Client: The target is a BFN domain-containing protein from Actinomycetota, with this sequence: MIQVEIVGVRIEMPSNQPLVLLKEQLGERHIPIWIGASEATAIALAEQGVVPPRPLTHDLLCGVVAALGHRIVRVNLTKVEDGVFFAELVFDDGTTVGSRASDAIAVAQRADCSIWAAEALVEEAGVLIADHDDDAETTDADAEAKERQVRQFREFLNDVEPEDFDK

The starting binder is this nanobody: EVQLVESGGGLVQPGRSLTLSCAASGFISRLTTMGWYRQAPGKQRELVAAILGLSINYADSVKGRFTISRDNAKNSIYLQMNSLRPEDTALYYCAAHRLLITEDPYWGQGTQVTVSS

Structure prediction before any mutation:
């Protein structure tokens, strides 16, 4: 198992679909994962330190676990099959529960637990970002594109209010 | 500059299969999404499938019938289209987007797929 950390959420164009980007904590490989809009919002809010006035689904899940006298102690990304990433929540009593990768990531943020990935998953799905893109000079078009992507992410977040994800 | 060239379109009967190819040339970063989009007459362009690494995003209308794959050595993606339906008739475009260097996506010229008896 290799420990990973969240780099952030990105909006892919032209699909306008969110990706979460994970990185090996002690390495250079990145794991990009397409995620749903609600999970992207949950992950982004936690990354920004935003605490909604009412618990969202992932907050509620952690609250239910705590109310039953347990806690989630880690999450594992276990495999990728046909472009789909599988995960599990690991409880303090050794119980495991299968999960989508997006949900497991959002849960880990709220449970304040570490995210791990199977070595085989990182070998298969990992992408090295050691590259020539960092050497590319910024042009006016490149700067405008960056501003557009930031605007699109803000618009994405504005479509989902923190107080009311059930609507 | 990135150039994308699609191939493999054509006329096929319903229920048959077709494979599209898209080759990218020019400077491609490793964290570049590539994908297939389609536009039917009178409709807006829509996502079919996108891939980055082993992560894949399919449109609901094609799940289970279409498969996207990527060959990084050739900077190419493929779309295997099975169980084709008349509703799949469209101009199919390849697109690429460099995720960490925010810029407009690159588009190919498109390849026509026509599904009819």
């Amino acid at each position: 198992m290799i420990q990973v950390e969240i780099v952030g959420v990105r909006i892919e164009m032209p699909s306008n679909q969110p990706l979460v980007l994970l990185k090996e904590q002690l390495g250079e490989r990145h794991i990009p994962i397409w995620i749903g809009a609600s999970e992207a919002t949950a992950i982004a809010l936690a990354e920004q330190g935003v605490v909604p006035p009412r618990p969202l689904t992932h907050d509620l899940l952690c609250g239910v676990v705590a109310a039953l006298g347990h806690r989630i102690v880690r999450v594992n990304l276990t495999k990728v099959e046909d472009g789909v990433f599988f995960a599990e929540l690991v409880f303090d009593d050794g119980t495991t529960v299968g999960s989508r990768a997006s949900d497991a990531i959002a849960v880990a943020q709220r449970a304040d637990c570490s995210i791990w990935a199977a070595e085989a998953l990182v070998e298969e799905a990992g992408v090295l970002i050691a590259d020539h893109d960092d050497d590319a000079e910024t042009t006016d078009a490149d700067a405008e594109a960056k501003e557009r992507q930031v605007r699109q992410f803000r618009e994405f977040l504005n479509d989902v209010e923190p107080e009311d994800f059930d609507k | 500059e990135v150039q994308l060239v699609e191939s493999g379109g054509g006329l096929v009967q319903p229920g048959r299969s077709l494979t599209l190819s898209c080759a990218a040339s020019g400077f491609i970063s490793r964290l570049t999404t590539m994908g297939w989009y389609r536009q039917a007459p009178g409709k807006q362009r829509e996502l079919v499938a996108a891939i980055l690494g082993l992560s894949i995003n399919y449109a609901d209308s094609v799940k289970g019938r279409f498969t996207i794959s990527r060959d990084n050595a050739k900077n190419s993606i493929y779309l295997q289209m099975n169980s084709l339906r008349p509703e799949d008739t469209a101009l199919y475009y390849c697109a690429a987007h460099r995720l960490l260097i925010t810029e407009d996506p690159y588009w190919g010229q498109g390849t026509q797929v026509t599904v009819s008896s």

Where does it sit?

Consultant: Its CDR2 lies against target strand residues P32, W34 and F85 and helix residues E124 and A125. CDR1 and CDR3 reach the target loop around I129, while the framework covers target P14 and S15. Numbering is sequential along each chain, not an antibody scheme. All structures here are computed models, and all binding outcomes are predictions rather than measurements.

Client: Binder L54, in CDR2, touches target V80, E124 and A125. How does L54→S affect recognition?

Consultant: Predicted recognition is essentially the same, so the start remains our baseline, the best design so far. Serine keeps target A125 and hydrogen-bonds to the E124 backbone, perhaps offsetting the lost V80 contact.

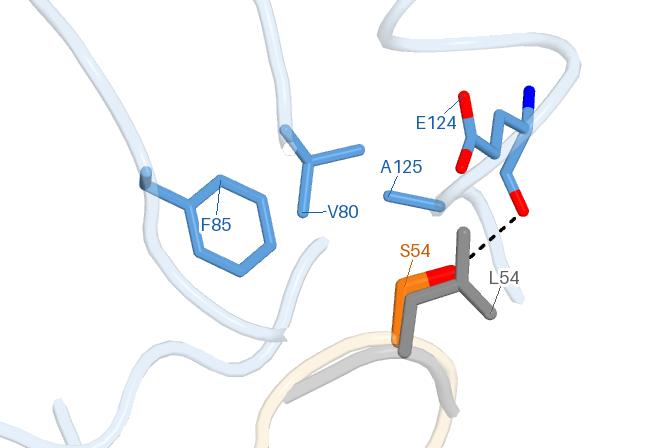
L54→S, with the old side chain gray, the new one orange, and target V80, F85, E124 and A125 blue. Here and below, any dashes link polar atoms that lie close in one sampled model; the discussion ignores those that don't recur across predictions.

Client: Rate L54→F at that same spot: helps, hurts, or neutral?

Consultant: It hurts predicted binding. The ring meets target E124 and A125 but not V80, and may be too bulky to settle in.

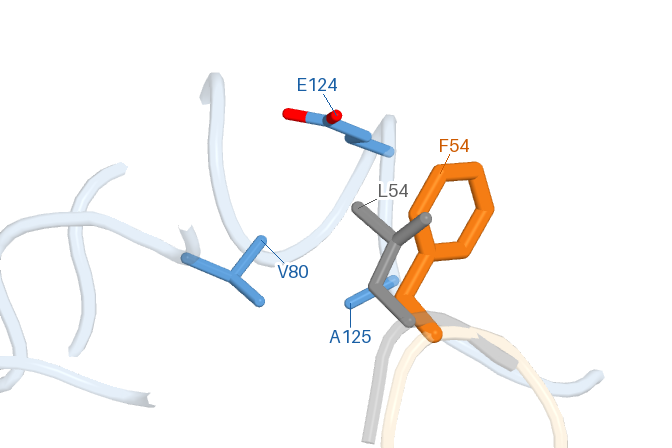
L54→F beside target V80, E124 and A125.

Client: Binder E103, in CDR3, has no stable contact. True or false: E103→M would outperform the baseline.

Consultant: False, it is expected to underperform. Methionine rests on target R148, but other CDR3 contacts with target R10, E12 and M13 disappear. Removing a negative charge near an arginine may also cost something.

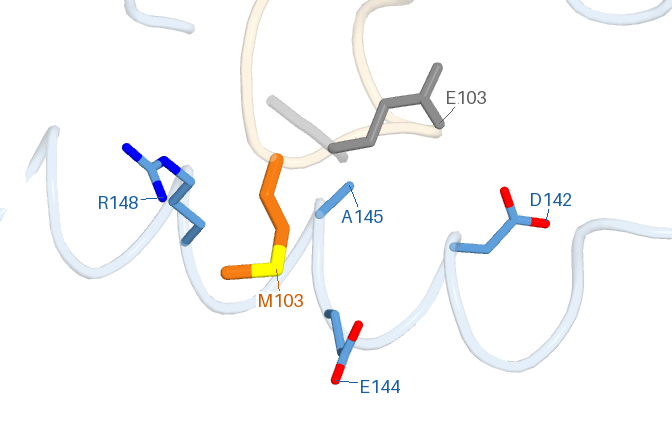
E103→M near target E144, A145 and R148.

Client: With L54→A, facing target V80, E124 and A125, would the binder hold on more firmly?

Consultant: Yes, more firmly in the prediction, and this mutant becomes the baseline. Alanine keeps those contacts. The spot seems to suit a small nonpolar group, which fits more easily than leucine or phenylalanine without burying a hydroxyl as serine might.

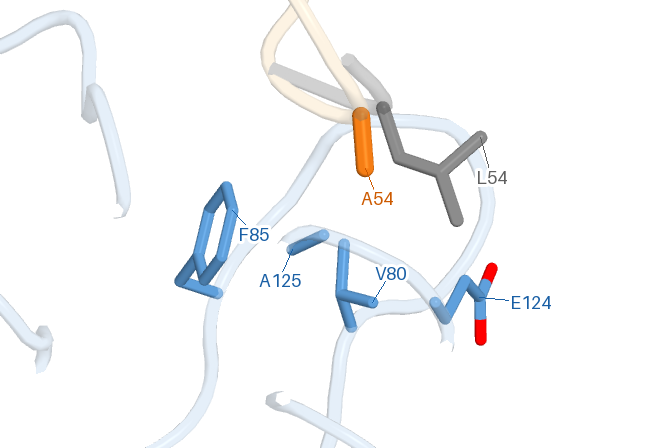
L54→A beside target V80, F85, E124 and A125.

Client: Next door, binder S55 hydrogen-bonds to the backbone of target W34 and touches F85. What does S55→A do to recognition?

Consultant: Modelled recognition hardly changes, so serine stays. Alanine lies against target W34 and F85, which may compensate for losing both serine's bond and a backbone bond between binder I56 and target G83.

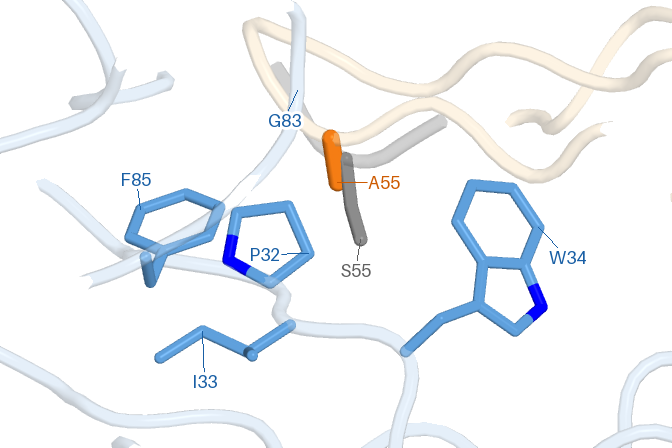
S55→A beside target W34, G83 and F85.

Client: Binder T33, in CDR1, hydrogen-bonds to target E12, and binder A54 sits against target V80, E124 and A125. How do you rate T33→R with A54→R?

Consultant: The pair hurts predicted binding badly. No reliable bound arrangement emerges, so there are no contacts to interpret. Crowding at binder position 54 is plausible, but neither replacement can be blamed alone.

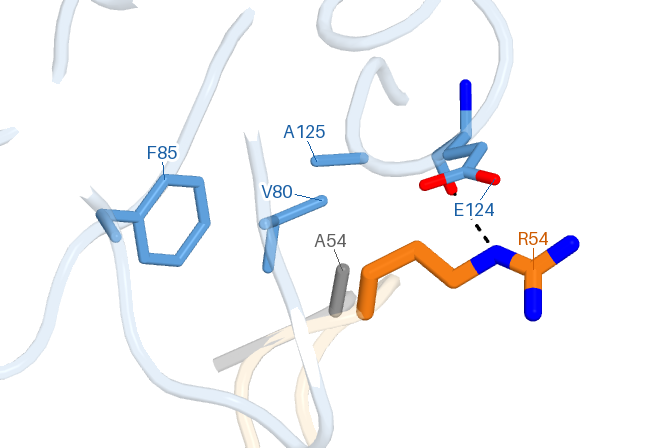
A54→R with target V80, F85, E124 and A125.

Client: Binder L100, in CDR3, leans on target I129. True or false: L100→Y would beat the baseline.

Consultant: False, a tie is predicted. Tyrosine keeps target I129 and adds L21, while binder A95 leaves target P14. Extra contact at one position need not improve the whole.

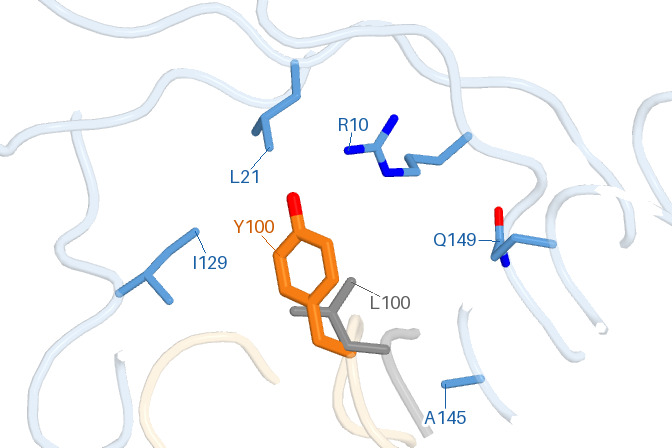
L100→Y near target R10, L21 and I129.

Client: Binder P105, also in CDR3, rests on target P14. Would P105→F give a firmer hold?

Consultant: No, the computed hold is far weaker. Phenylalanine meets target M13 instead, and binder A50 and A95 lose target W34 and P14, respectively. Proline's rigid ring probably shapes the loop for this surface.

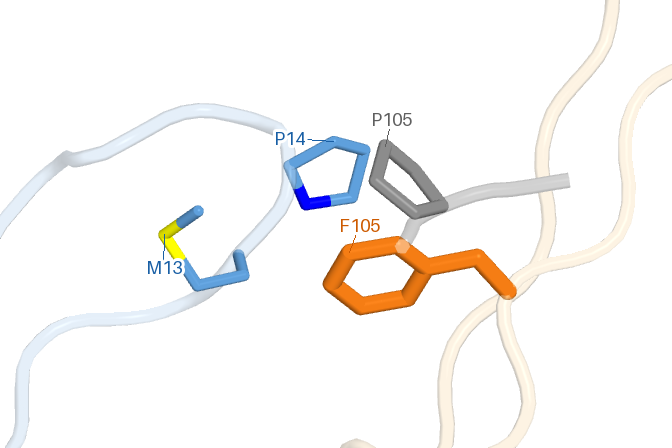
P105→F beside target M13 and P14.

Client: Binder L31, in CDR1, contacts target L21, V127 and I129. Can you explain the effect of L31→A on recognition?

Consultant: Predicted recognition improves, making this the baseline. Alanine retains target V127 and I129, and binder R30 gains hydrogen bonds to the backbone of target E124 and G126. The smaller side chain may let CDR1 settle closer.

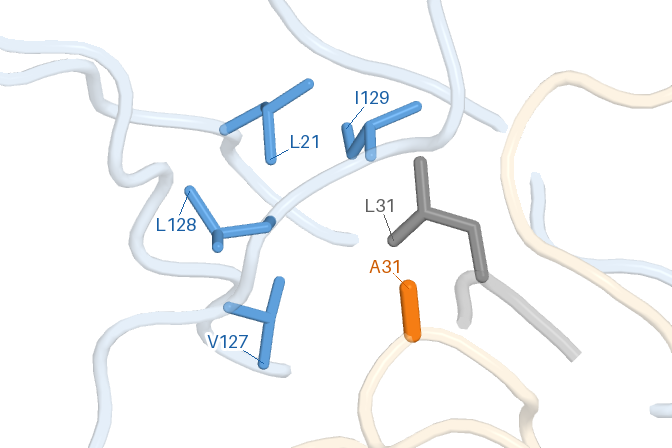
L31→A beside target L21, V127 and I129.

Client: In CDR3, binder T102 touches target A145 and hydrogen-bonds to the A141 backbone, while binder E103 grazes target R148. Does T102→D with E103→D help, hurt, or neither?

Consultant: It is neutral in the prediction. Binder D102 forms a salt bridge with target R148, and binder D103 has no lasting partner. The bridge may merely substitute for threonine's contacts.

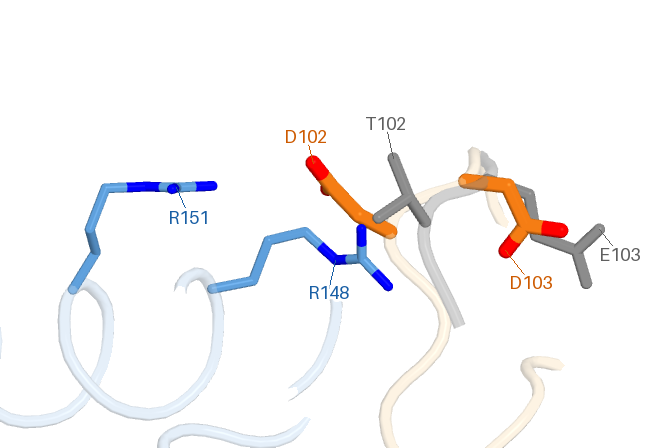
T102→D and E103→D near target R148 and R151, with the old binder overlaid on the new pose.

Client: Binder T32, in CDR1, makes no consistent contact, and binder I101, in CDR3, only brushes target A130. True or false: T32→W with I101→S would outperform the baseline.

Consultant: True, it is predicted to bind better, and both replacements carry forward. Neither new residue steadily touches the target, so contacts don't explain the gain, and neither earns the credit alone.

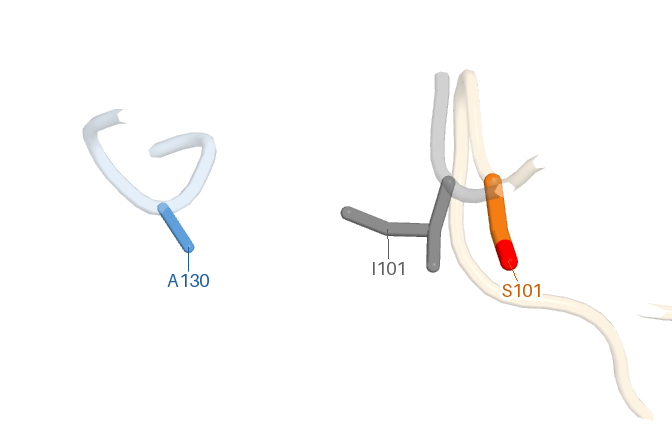
I101→S near target A130.

Client: Binder R98, in CDR3, has no regular target partner. Would R98→K tighten the hold?

Consultant: No, the expected hold is about as firm as before. Lysine keeps the charge and likewise finds no partner, which probably explains the tie.

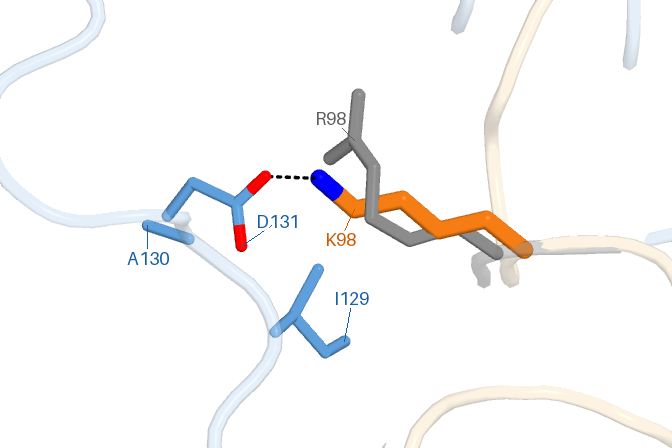
R98→K near target I129, A130 and D131.

Client: In CDR2, binder I51 lacks a stable contact, while binder S55 engages target W34 and F85. How does recognition respond to I51→T with S55→R?

Consultant: It suffers greatly in the model. Threonine skims target W34. Arginine touches target W34 and F85 without serine's hydrogen bond, and binder I56 comes away from target G83. Arginine's bulk is a likely cause, though this mutant doesn't isolate it.

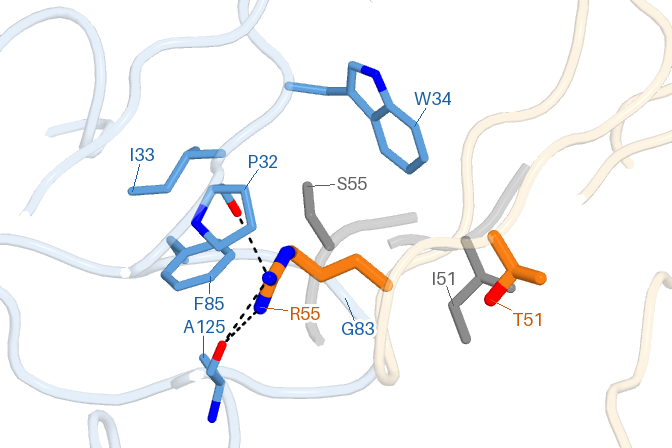
S55→R and I51→T near target W34, G83 and F85.

Client: Then rate S55→I alone, against the same target W34 and F85.

Consultant: It hurts predicted binding severely. Isoleucine touches both and reaches target A125, while binder A54 loses target V80 and A125. The bonds to target W34 and G83 vanish too, but alanine loses those harmlessly, so crowding by the branched side chain is the likelier explanation.

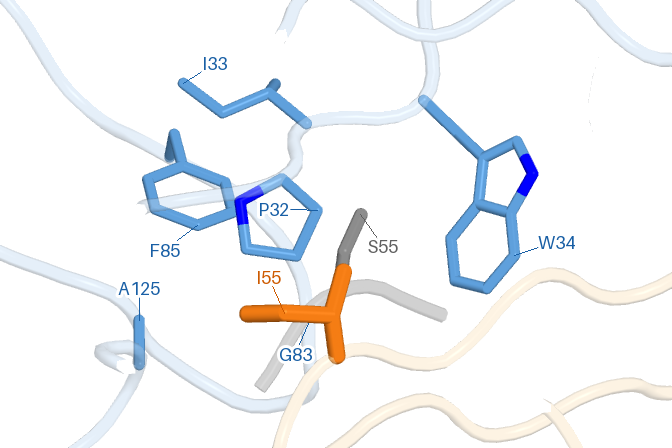
S55→I among target W34, G83, F85 and A125.

Client: Binder T102 now rests on target A145. True or false: T102→W would bind better than the baseline.

Consultant: False, the two are expected to tie. Tryptophan spreads over target A145, K146 and Q149 and hydrogen-bonds to Q149. Covering more of this stretch apparently adds little.

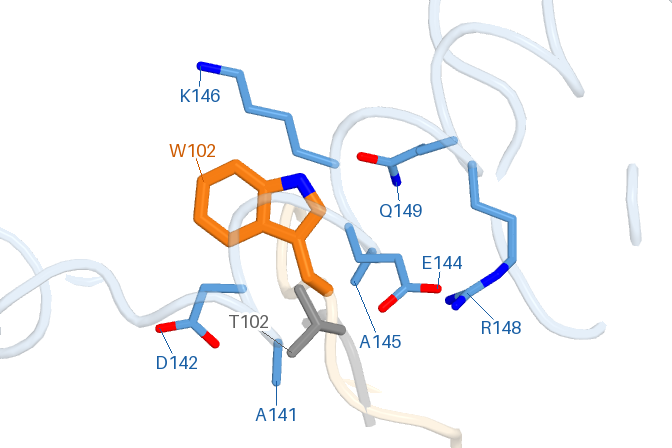
T102→W beside target A145, K146 and Q149.

Client: Binder R30, in CDR1, bonds to the backbone of target E124 and G126 and touches V127. Binder A50, in CDR2, just reaches target W34. Would R30→K with A50→M hold more firmly?

Consultant: No, about as firmly, by prediction. Lysine preserves arginine's contacts, and methionine meets target S15, Q17 and W34. The contacts don't reveal why that added packing brings no gain.

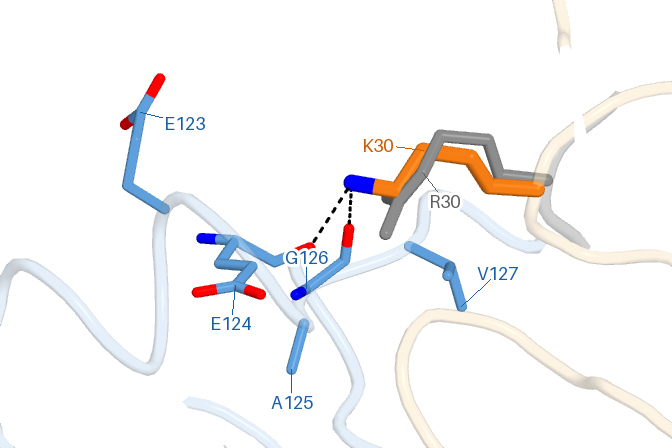
R30→K beside target E124, G126 and V127.

Client: Back at binder T102, on target A145, what does T102→E mean for recognition?

Consultant: Computed recognition looks much the same. Glutamate makes a salt bridge with target R148 but lies near the negative target E144, so attraction and repulsion may cancel at an already tolerant position.

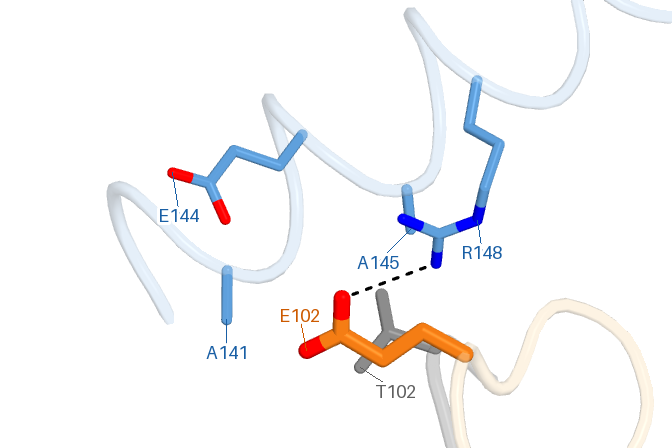
T102→E near target E144, A145 and R148.

Client: Binder I51 has no steady partner in the baseline. Is I51→W helpful, harmful, or neutral?

Consultant: Neutral for predicted binding. Even tryptophan only grazes target W34, suggesting that this position contributes little to the interface.

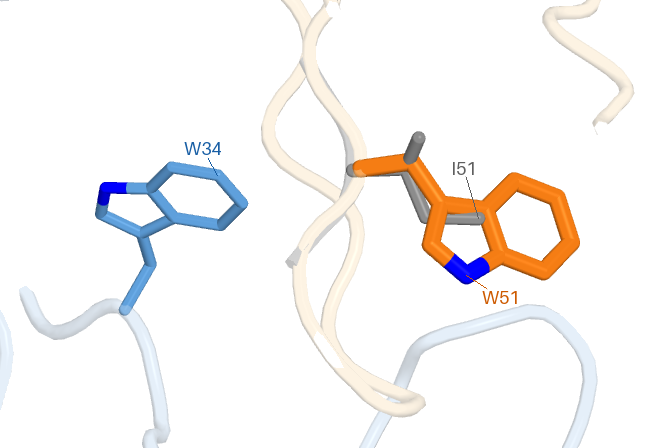
I51→W near target W34.

Client: Which design ranks best overall?

Consultant: The one carrying L31→A, T32→W, L54→A and I101→S. It is predicted to bind far better than the start, with a confidently modelled interface. Its sequence is: EVQLVESGGGLVQPGRSLTLSCAASGFISRAWTMGWYRQAPGKQRELVAAILGASINYADSVKGRFTISRDNAKNSIYLQMNSLRPEDTALYYCAAHRLLSTEDPYWGQGTQVTVSS

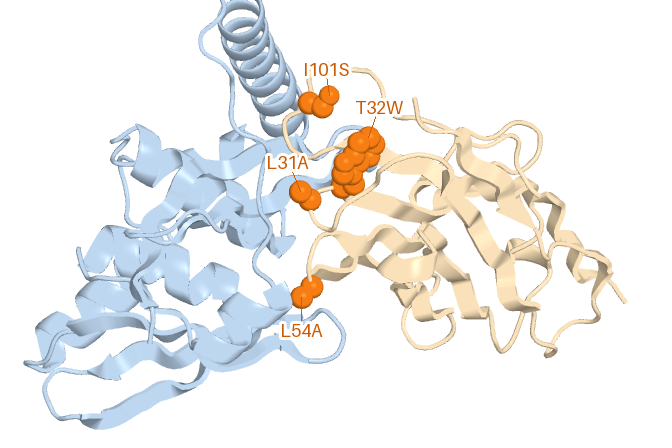
The whole final complex, with the target pale blue, the binder pale orange, and side chains that differ from the start as orange spheres.

Client: What does this target want from a binder?

Consultant: The predictions favor small side chains where the loops approach closely. In CDR2, that means alanine at 54 against target V80, E124 and A125, and serine or alanine at 55 against target W34 and F85. In CDR1, they favor alanine at 31 on target V127, with a hydrogen-bond donor such as arginine at 30 reaching the target backbone.

The best model also covers target P14 with binder Y37, P105 and W107, and target I129 with the hydrophobic binder L99 and L100. Binder W32 and S101 are favored as a pair, for unclear reasons. Binder positions 51, 98 and 102 tolerate change, but extra packing or salt bridges at 102 bring no predicted benefit.

The predictions argue against bulk at binder 54 or 55, methionine at 103, and phenylalanine in place of the proline at 105. On this surface, they favor a close fit over larger side chains.